The surface that the nanobody covered on its target, a translation elongation factor-like protein from a Candidatus Acetothermia bacterium, was made of short stretches of strand and the loops beside them. It mixed hydrophobic side chains with acidic and basic ones. Every structure and effect described here was computed, and none rests on a binding measurement.

Target sequence: MAHSEIEIGRVTDFFQRICVAAVKIHAGQALKVGDRICIRGPHTYIEQTVESLEVEHKAVTEVGGGSEVGLLVTLPQAEEEWPANIPRNGNTVHRIQEE

Starting nanobody: DVQLVESGGGLVQAGGSLRVSCAASGRTSSILVMGWFRQAPGKEREFVAAILAKVDRTYYADSVKGRFTISRDSAKNTVYLQMNSLKPEDTAVYYCAALTQYTRSPDFDESEFNYWGQGTQVTVSS

A model of the two together, with the target as the first chain:
Amino acid sequence: MAHSEIEIGRVTDFFQRICVAAVKIHAGQALKVGDRICIRGPHTYIEQTVESLEVEHKAVTEVGGGSEVGLLVTLPQAEEEWPANIPRNGNTVHRIQEE
Amino acid sequence: DVQLVESGGGLVQAGGSLRVSCAASGRTSSILVMGWFRQAPGKEREFVAAILAKVDRTYYADSVKGRFTISRDSAKNTVYLQMNSLKPEDTAVYYCAALTQYTRSPDFDESEFNYWGQGTQVTVSS
């Protein structure tokens, strides 16, 4: 890998029709709009910039540890069949930094 | 505290085209989905089309696929419904709606939409 990762949270749910993952942020970690992230699981690898975060159905620009956040996930429009590469419960979320 | 205002309705001949618009104002950053529903006289309001607010993902009722196109101008917080090959059966009041709550429904049910416009009449003459 050409960059480092820090696990900052874990997926607890995915709302496929609206492309939102619920993510529990680990204690001592934070996530903000503009961060580069990846979502990892046995069948999942999604890398994206954080475009939108919500807490309790309200848009926020940053969220700290212990919170559950709604994260907008970027998925291709052209994939009408459910591709294996979607967020799933238990997938880990990582902040990416370029070295 | 989201307001929706439709415009562009009118009378059109069968086979014709019409575009309706919906301008959103207020707390628009909370909008997850914008969509169109329609209600013909004596019938229940039915889903027509939806577009996600921040991702180019669209959904259509089977009855309008291939004839209607939903789009948005995010800079103006406006969605459009381009209706082509119009039929008398498309005659209805067209309502803009916004969804601000998470949903697991496989279909967009009207009960999931939090905000509604007042509607714009579209009449298709035979």

Positions are numbered sequentially along each chain, without an antibody numbering scheme. At the start, the binder's CDR2 loop lay across target C19, L72 and Q77, while CDR3 reached target D13, F15 and E54. Both loops met target R17 and I18. Each trial made one or more replacements in the incumbent, the best binder up to that point.

Trial 1 changed CDR3, with T to S at position 103 and D to T at position 107. T103 had grazed target F15 and I18, and D107 had grazed target R17. The prediction was essentially unchanged, and the incumbent stayed. S103 still brushed F15, T107 brushed R17, and binder T58 gained a backbone hydrogen bond to target Q77. Such peripheral side chains apparently tolerated modest changes.

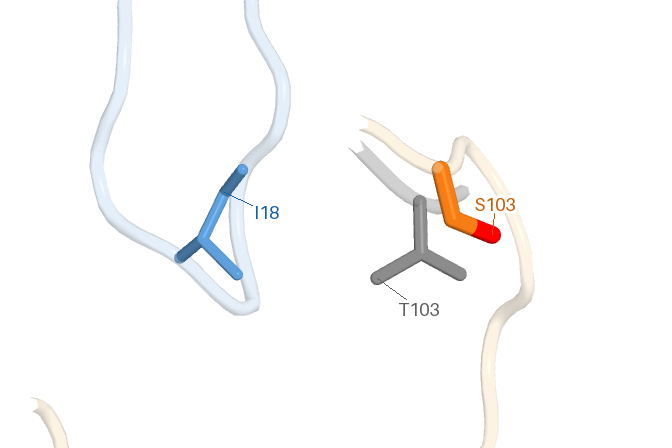
T to S at position 103 near target I18, with the old side chain gray, the new one orange and target residues blue. These views use one predicted model apiece and draw its polar contacts as dashes; the text counts only contacts that most of the models share.

Trial 2 combined R to Y at position 57, T to S at position 103 and P to L at position 106. R57, in CDR2, had rested against target C19 and Q77 and hydrogen-bonded to Q77 and the backbone of target P76. T103 had lightly touched target F15 and I18, and P106 target R17. The variant came out behind in the prediction. It could not be placed reliably on the target, and suspicion fell on position 57, which had the most contact to lose.

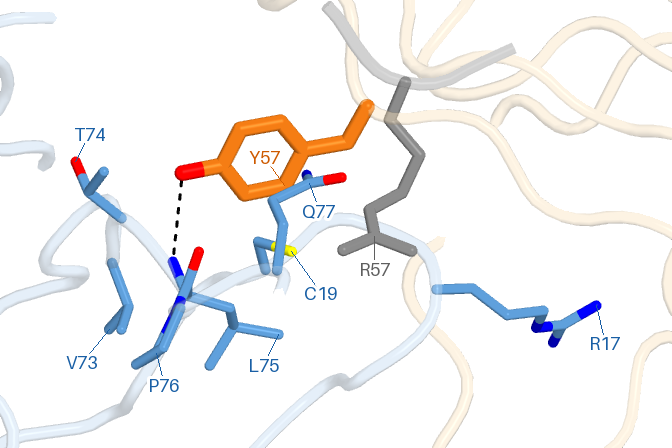
R to Y at position 57, with target C19, P76 and Q77.

Trial 3 made R to Y at position 57 alone, removing the arginine that met target C19, P76 and Q77. The modelled interaction got weaker. Again no dependable binding mode emerged, so this replacement was enough to do harm here. Perhaps a rigid ring could not follow the path of the flexible arginine.

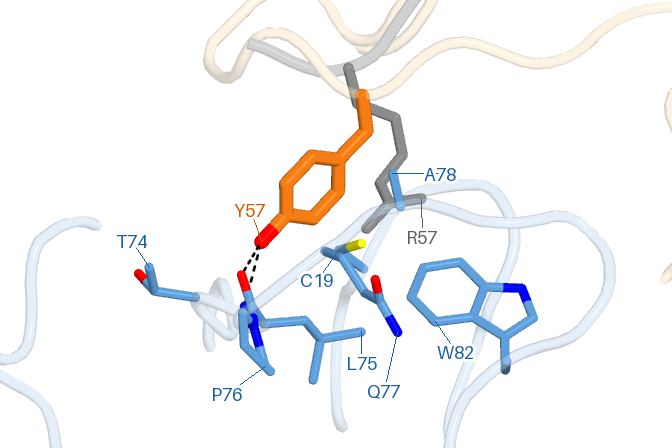
R to Y at position 57, beside target C19, L75, P76 and Q77.

Trial 4 joined V to A at position 55 with T to S at position 103 and D to T at position 107. The old residues had only skimmed the target: V55 at L72, T103 at F15 and I18, and D107 at R17. The predicted effect was positive, and all three entered the incumbent. A55 made no lasting contact, S103 brushed target F15 and R17, and T107 formed a backbone hydrogen bond to R17. Binder T58 gained its backbone bond to target Q77, while binder K54 let go of target S52 and L72. Comparison with trial 1 pointed to the alanine, alone or with its partners, although the contacts did not explain its benefit.

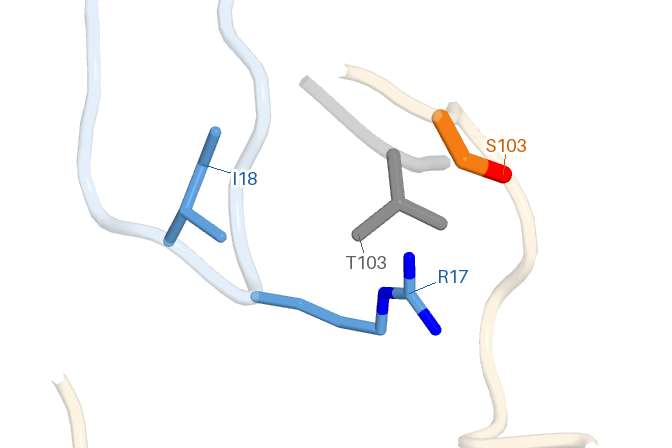
T to S at position 103, near target R17 and I18.

Trial 5 tested R to Y at position 57 in this new background, where R57 leaned on target C19, Q77 and W82 and bonded to the backbone of target P76. The replacement was expected to reduce affinity sharply. With the complex unresolved, the inference was that this arrangement of CDR2 still relied on arginine.

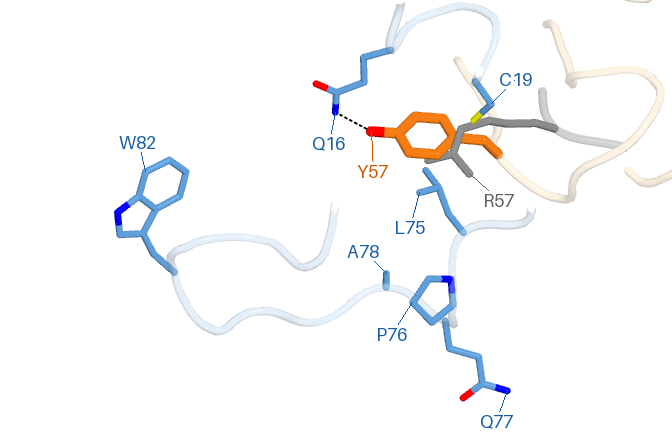
R to Y at position 57, among target C19, P76, Q77 and W82.

Trial 6 introduced L to N at position 52, where the CDR2 leucine had sat against target I18 and C19. The predicted effect was strongly negative, and the binder found no convincing position. Asparagine keeps much of leucine's bulk but is polar, and these hydrophobic neighbors probably offered its amide little.

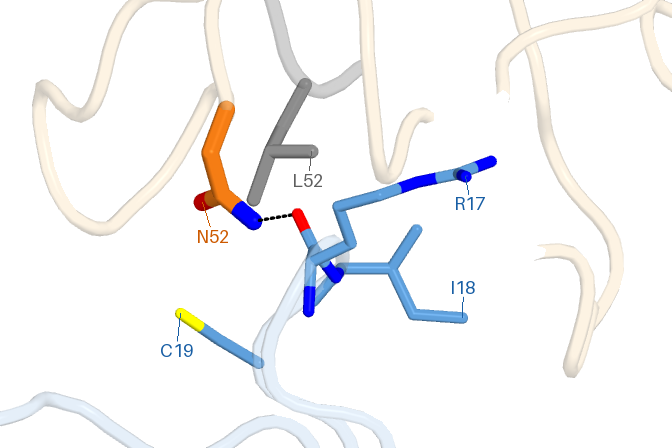
L to N at position 52, facing target R17, I18 and C19.

Trial 7 made L to V at position 99, a CDR3 residue in only glancing contact with target R17. This came out behind in the prediction, with an uncertain placement. So faint a contact hardly explained the loss; the leucine may have helped support the loop.

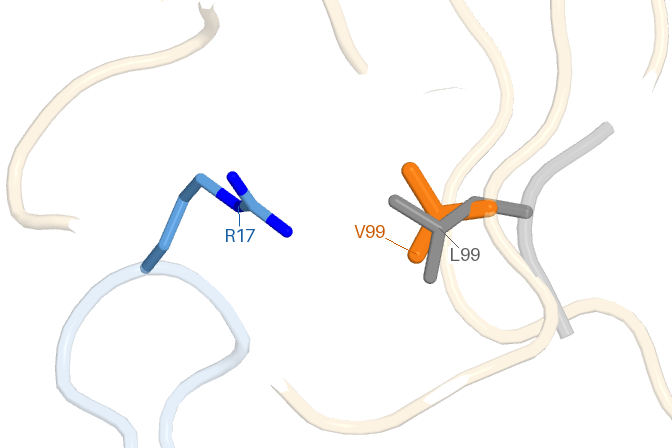
L to V at position 99, near target R17.

In trial 8, R to S at position 57 removed the side chain that spanned target C19, P76, Q77 and W82. The modelled interaction got much weaker, and no reliable complex emerged. Serine was probably too short to cover that stretch.

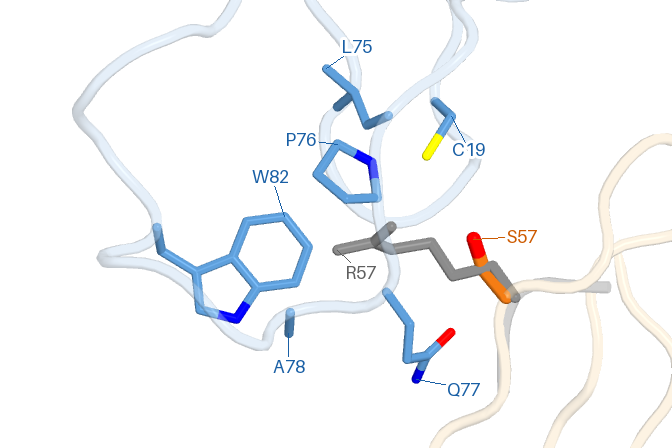
R to S at position 57, laid onto the earlier design's pose beside target C19, P76, Q77 and W82.

Trial 9 paired R to I at position 27 with Y to F at position 102. R27, in CDR1, had been near the like charge of target K58. Y102, in CDR3, had nestled against target F15, I18, V20 and H57 while hydrogen-bonding to target E54. The pair fell far behind in the prediction and could not be positioned with confidence. Phenylalanine lacks the hydroxyl for that bond, a plausible cause, though the two replacements were never separated.

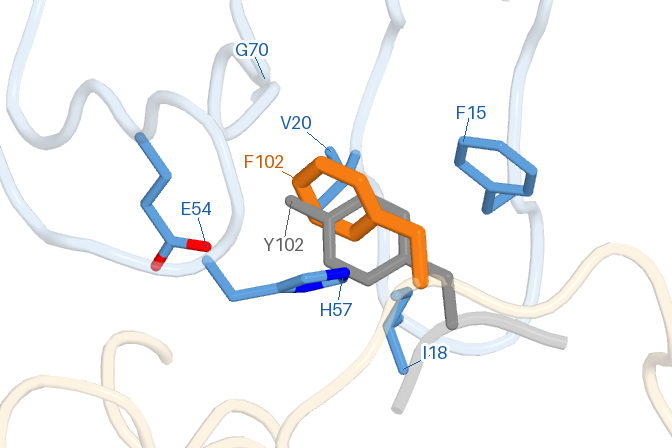
Y to F at position 102, among target F15, I18, V20, E54 and H57.

Trial 10 made R to H at position 104, where the CDR3 arginine had formed a salt bridge with target D13 and lain against target F15. This was expected to enhance affinity, and it was carried forward. H104 hydrogen-bonded to D13 and pressed against both D13 and F15, while binder R57 gained a bond to the backbone of target L75. A compact polar ring seemed to serve the acid and its aromatic neighbor better than a long charged chain.

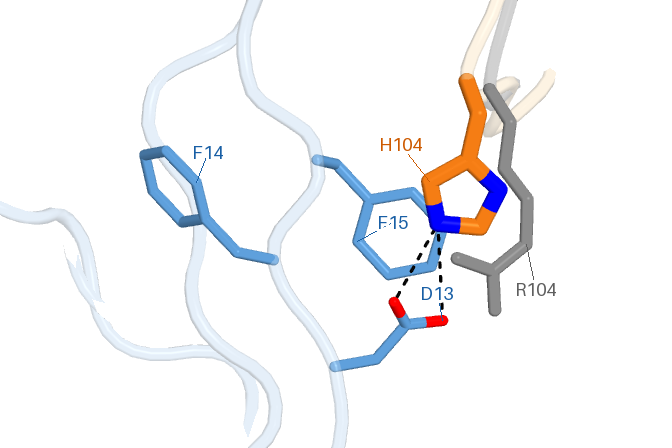
R to H at position 104, with target D13, F14 and F15.

Trial 11 brought together D to S at position 56, T to H at position 100 and S to Q at position 105. D56 had skimmed target Q77, T100 had skimmed target H57, and S105 had made a backbone hydrogen bond to target R17. The predicted effect was heavily negative, leaving no trustworthy structure. The two larger side chains may have crowded CDR3, but no single replacement could be blamed.

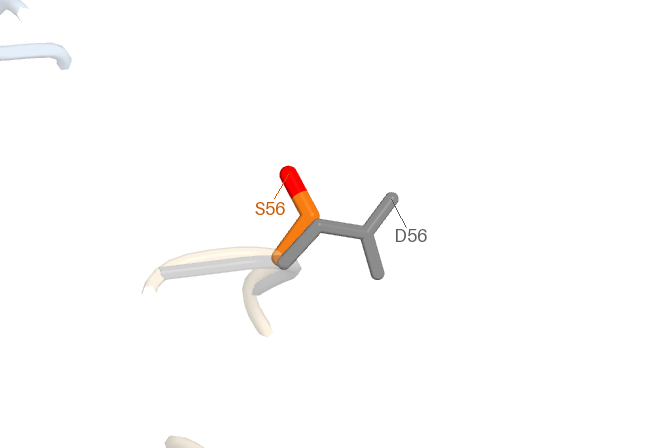
D to S at position 56, laid onto the earlier design's pose, with no target residue close enough to draw.

Trial 12 made L to A at position 52, shortening the side chain that met target I18 and C19. The modelled interaction got much stronger, and this became the incumbent. A52 kept the contact with I18, binder A55 settled against C19, and binder K54 recovered target S52 and L72. In exchange, binder R57 lost its bond to target L75 and binder Y102 left target V20. Read alongside the asparagine, this suggested that a small nonpolar residue let CDR2 seat itself better.

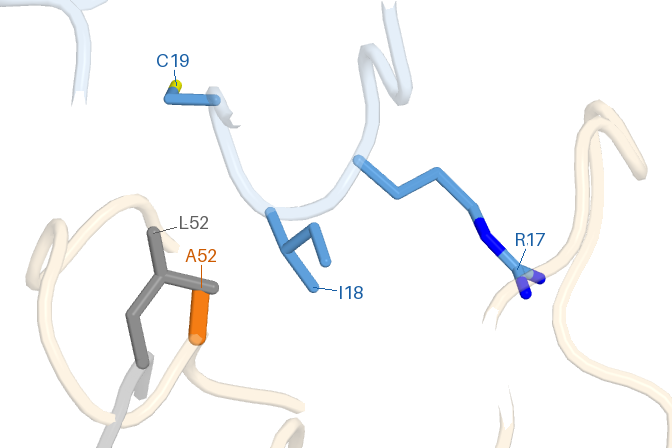
L to A at position 52, facing target R17, I18 and C19.

Trial 13 combined A to L at position 52 with H to I at position 104. A52 had touched target I18, and H104 had lain against target D13 and F15, bonding to D13. The combination was expected to reduce affinity greatly, and it gave no credible complex. It undid the previous gain, and isoleucine cannot offer D13 a side-chain hydrogen bond, so both may have contributed.

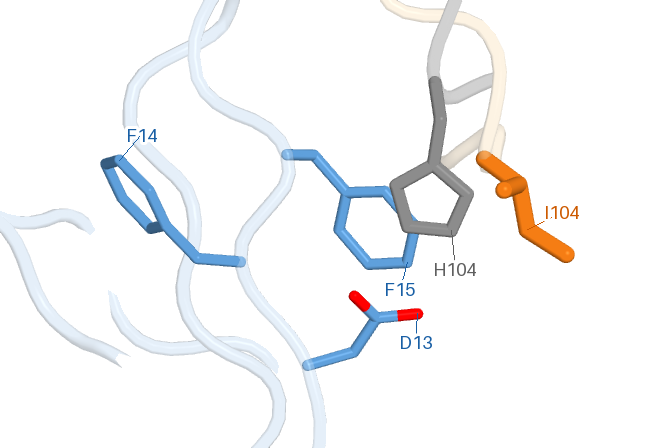
H to I at position 104, with target D13, F14 and F15.

Trial 14 made Y to F at position 59 and F to W at position 108. Both old rings had rested on target R17, and Y59 had also bonded to its backbone and touched target W82. The prediction stayed about level, and neither was kept. The new rings still covered R17, though position 59 lost its bond and W82, and binder R57 and T58 lost their hold on target P76 and Q77. Aromatic cover of R17 perhaps mattered more than the exact ring.

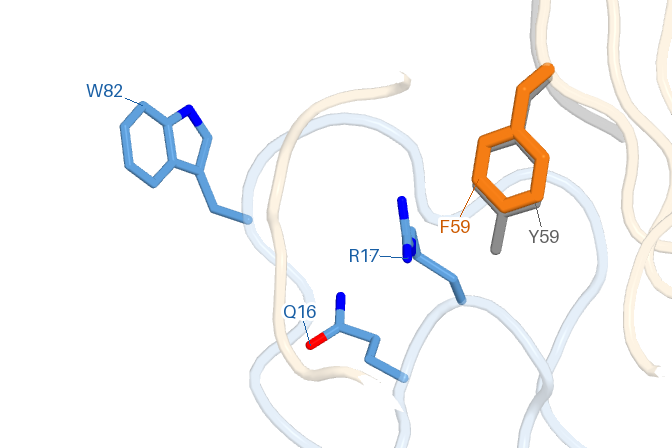
Y to F at position 59, near target Q16, R17 and W82.

Trial 15 tested P to L at position 106, where proline just reached target R17. There was no appreciable predicted effect, so proline remained. Leucine lay against target Q16, a polar residue that presumably offered it little reward.

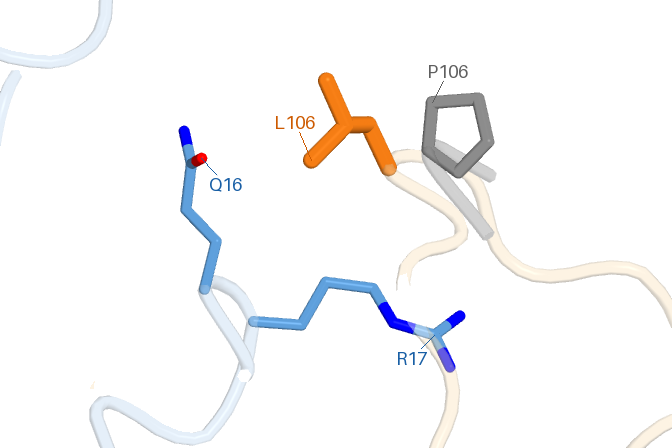
P to L at position 106, near target Q16 and R17.

Trial 16 made L to P at position 32, Y to Q at position 102 and E to M at position 112. L32, in CDR1, had touched target I18. Y102 had met target F15, I18, H57 and E54, and E112, in CDR3, had formed a salt bridge with target R17. The modelled interaction weakened severely, and the placement became unreliable. A hydrophobic side chain, a ring and a charge went at once, so their shares were unknown.

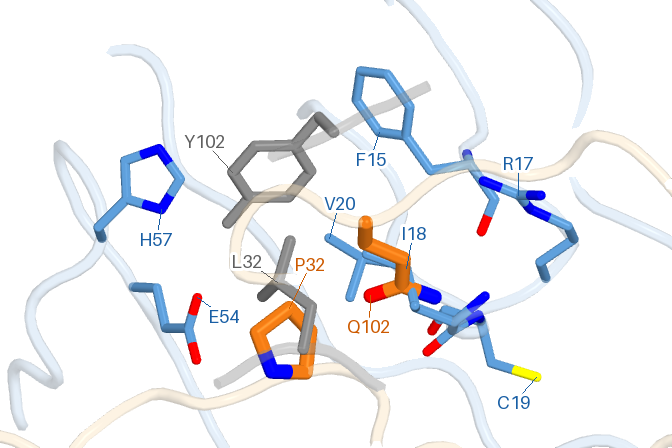
Y to Q at position 102 and L to P at position 32, laid onto the earlier design's pose near target F15, I18, E54 and H57.

Trial 17 made E to D at position 112, shortening the acid paired with target R17. It came out behind in the prediction. The salt bridge survived, but binder T58 lost its hydrogen bond to target Q77. The shorter reach may have pulled the binder slightly out of position.

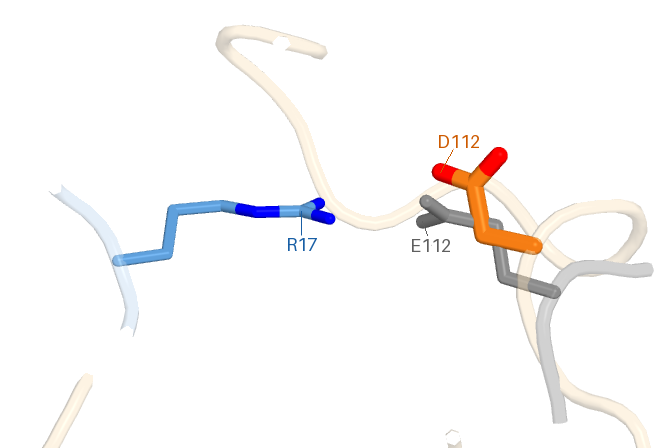
E to D at position 112, beside target R17.

Trial 18 paired D to G at position 56 with R to Y at position 57. D56 had grazed target Q77, while R57 had bonded to the backbone of target P76 and lain along target Q77, A78 and W82. The predicted effect was positive, and both joined the incumbent. G56 had no steady contact, but Y57 covered target C19, P76 and Q77 and bonded to the backbone of target L75. Binder T100 gained a backbone bond to target H57, and binder Y102 regained target V20. Binder A55 left C19, binder Y59 left W82, and binder T58 lost a bond to Q77, though its backbone bond remained. Tyrosine had fared poorly here before, so context evidently mattered. A flexible glycine next door, the room left by binder A52, or both may have let the ring fit.

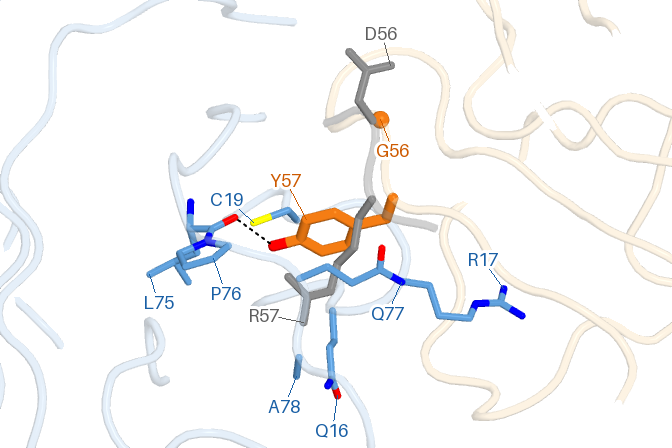
R to Y at position 57 and D to G at position 56, near target C19, L75, P76 and Q77.

Trial 19 made Y to P at position 57 and S to D at position 103. Y57 had engaged target C19, L75, P76 and Q77, while S103 had brushed target F15 and R17. The variant came out far behind in the prediction. P57 lay against target R17, I18 and C19, and D103 formed a salt bridge with R17. Binder K54 lost target S52 and L72, and binder T58 its backbone bond to Q77. Proline may have displaced CDR2, at a cost the new bridge could not repay.

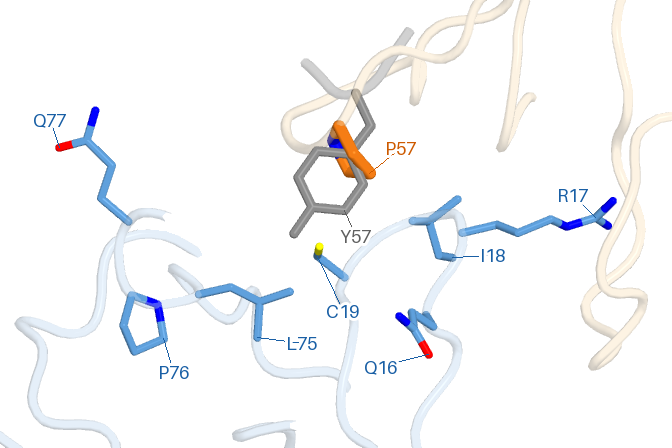
Y to P at position 57, among target R17, I18, C19, P76 and Q77.

The best design overall was that of trial 18, carrying A52, A55, G56, Y57, S103, H104 and T107. It came out far ahead of the starting nanobody in the prediction, with a confidently modelled interface.

Final nanobody: DVQLVESGGGLVQAGGSLRVSCAASGRTSSILVMGWFRQAPGKEREFVAAIAAKAGYTYYADSVKGRFTISRDSAKNTVYLQMNSLKPEDTAVYYCAALTQYSHSPTFDESEFNYWGQGTQVTVSS

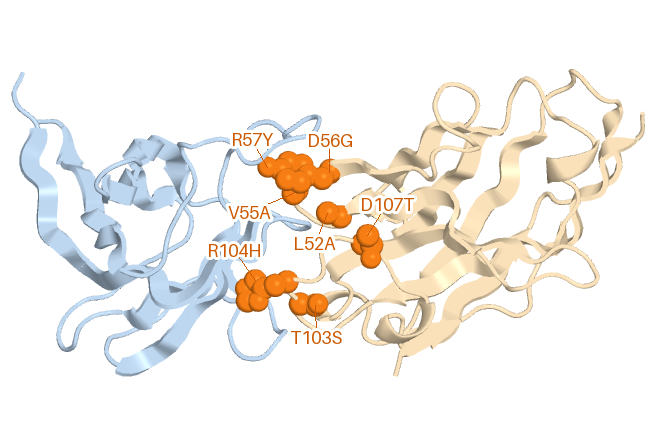
The whole final complex, with the target pale blue, the binder pale orange and side chains that differ from the start as orange spheres.

The predictions favored a binder that surrounded target R17, with aromatic rings at positions 59 and 108, backbone hydrogen bonds from 105 and 107, and glutamate rather than aspartate at 112. The hydrophobic patch of target F15, I18 and V20 held binder Y102, which also bonded to target E54, while binder L32 flanked I18. Position 102 was never changed alone, but both variants that altered it fared badly. Beside target D13 and F15, histidine was preferred to arginine at 104.

In CDR2, the predictions favored small residues around the long contacting ones. Alanine at 52 gave the largest gain, and binder K54 ended up reaching target S52, E54 and L72. Position 57 suited a large side chain able to bond to the backbone of the target loop from L75 to Q77: arginine at first, and tyrosine only in the later setting that included A52 and G56. They argued against leucine or asparagine at 52, valine at 99, serine and probably proline at 57, and judging a replacement by its new contacts without checking what the rest of the interface gave up.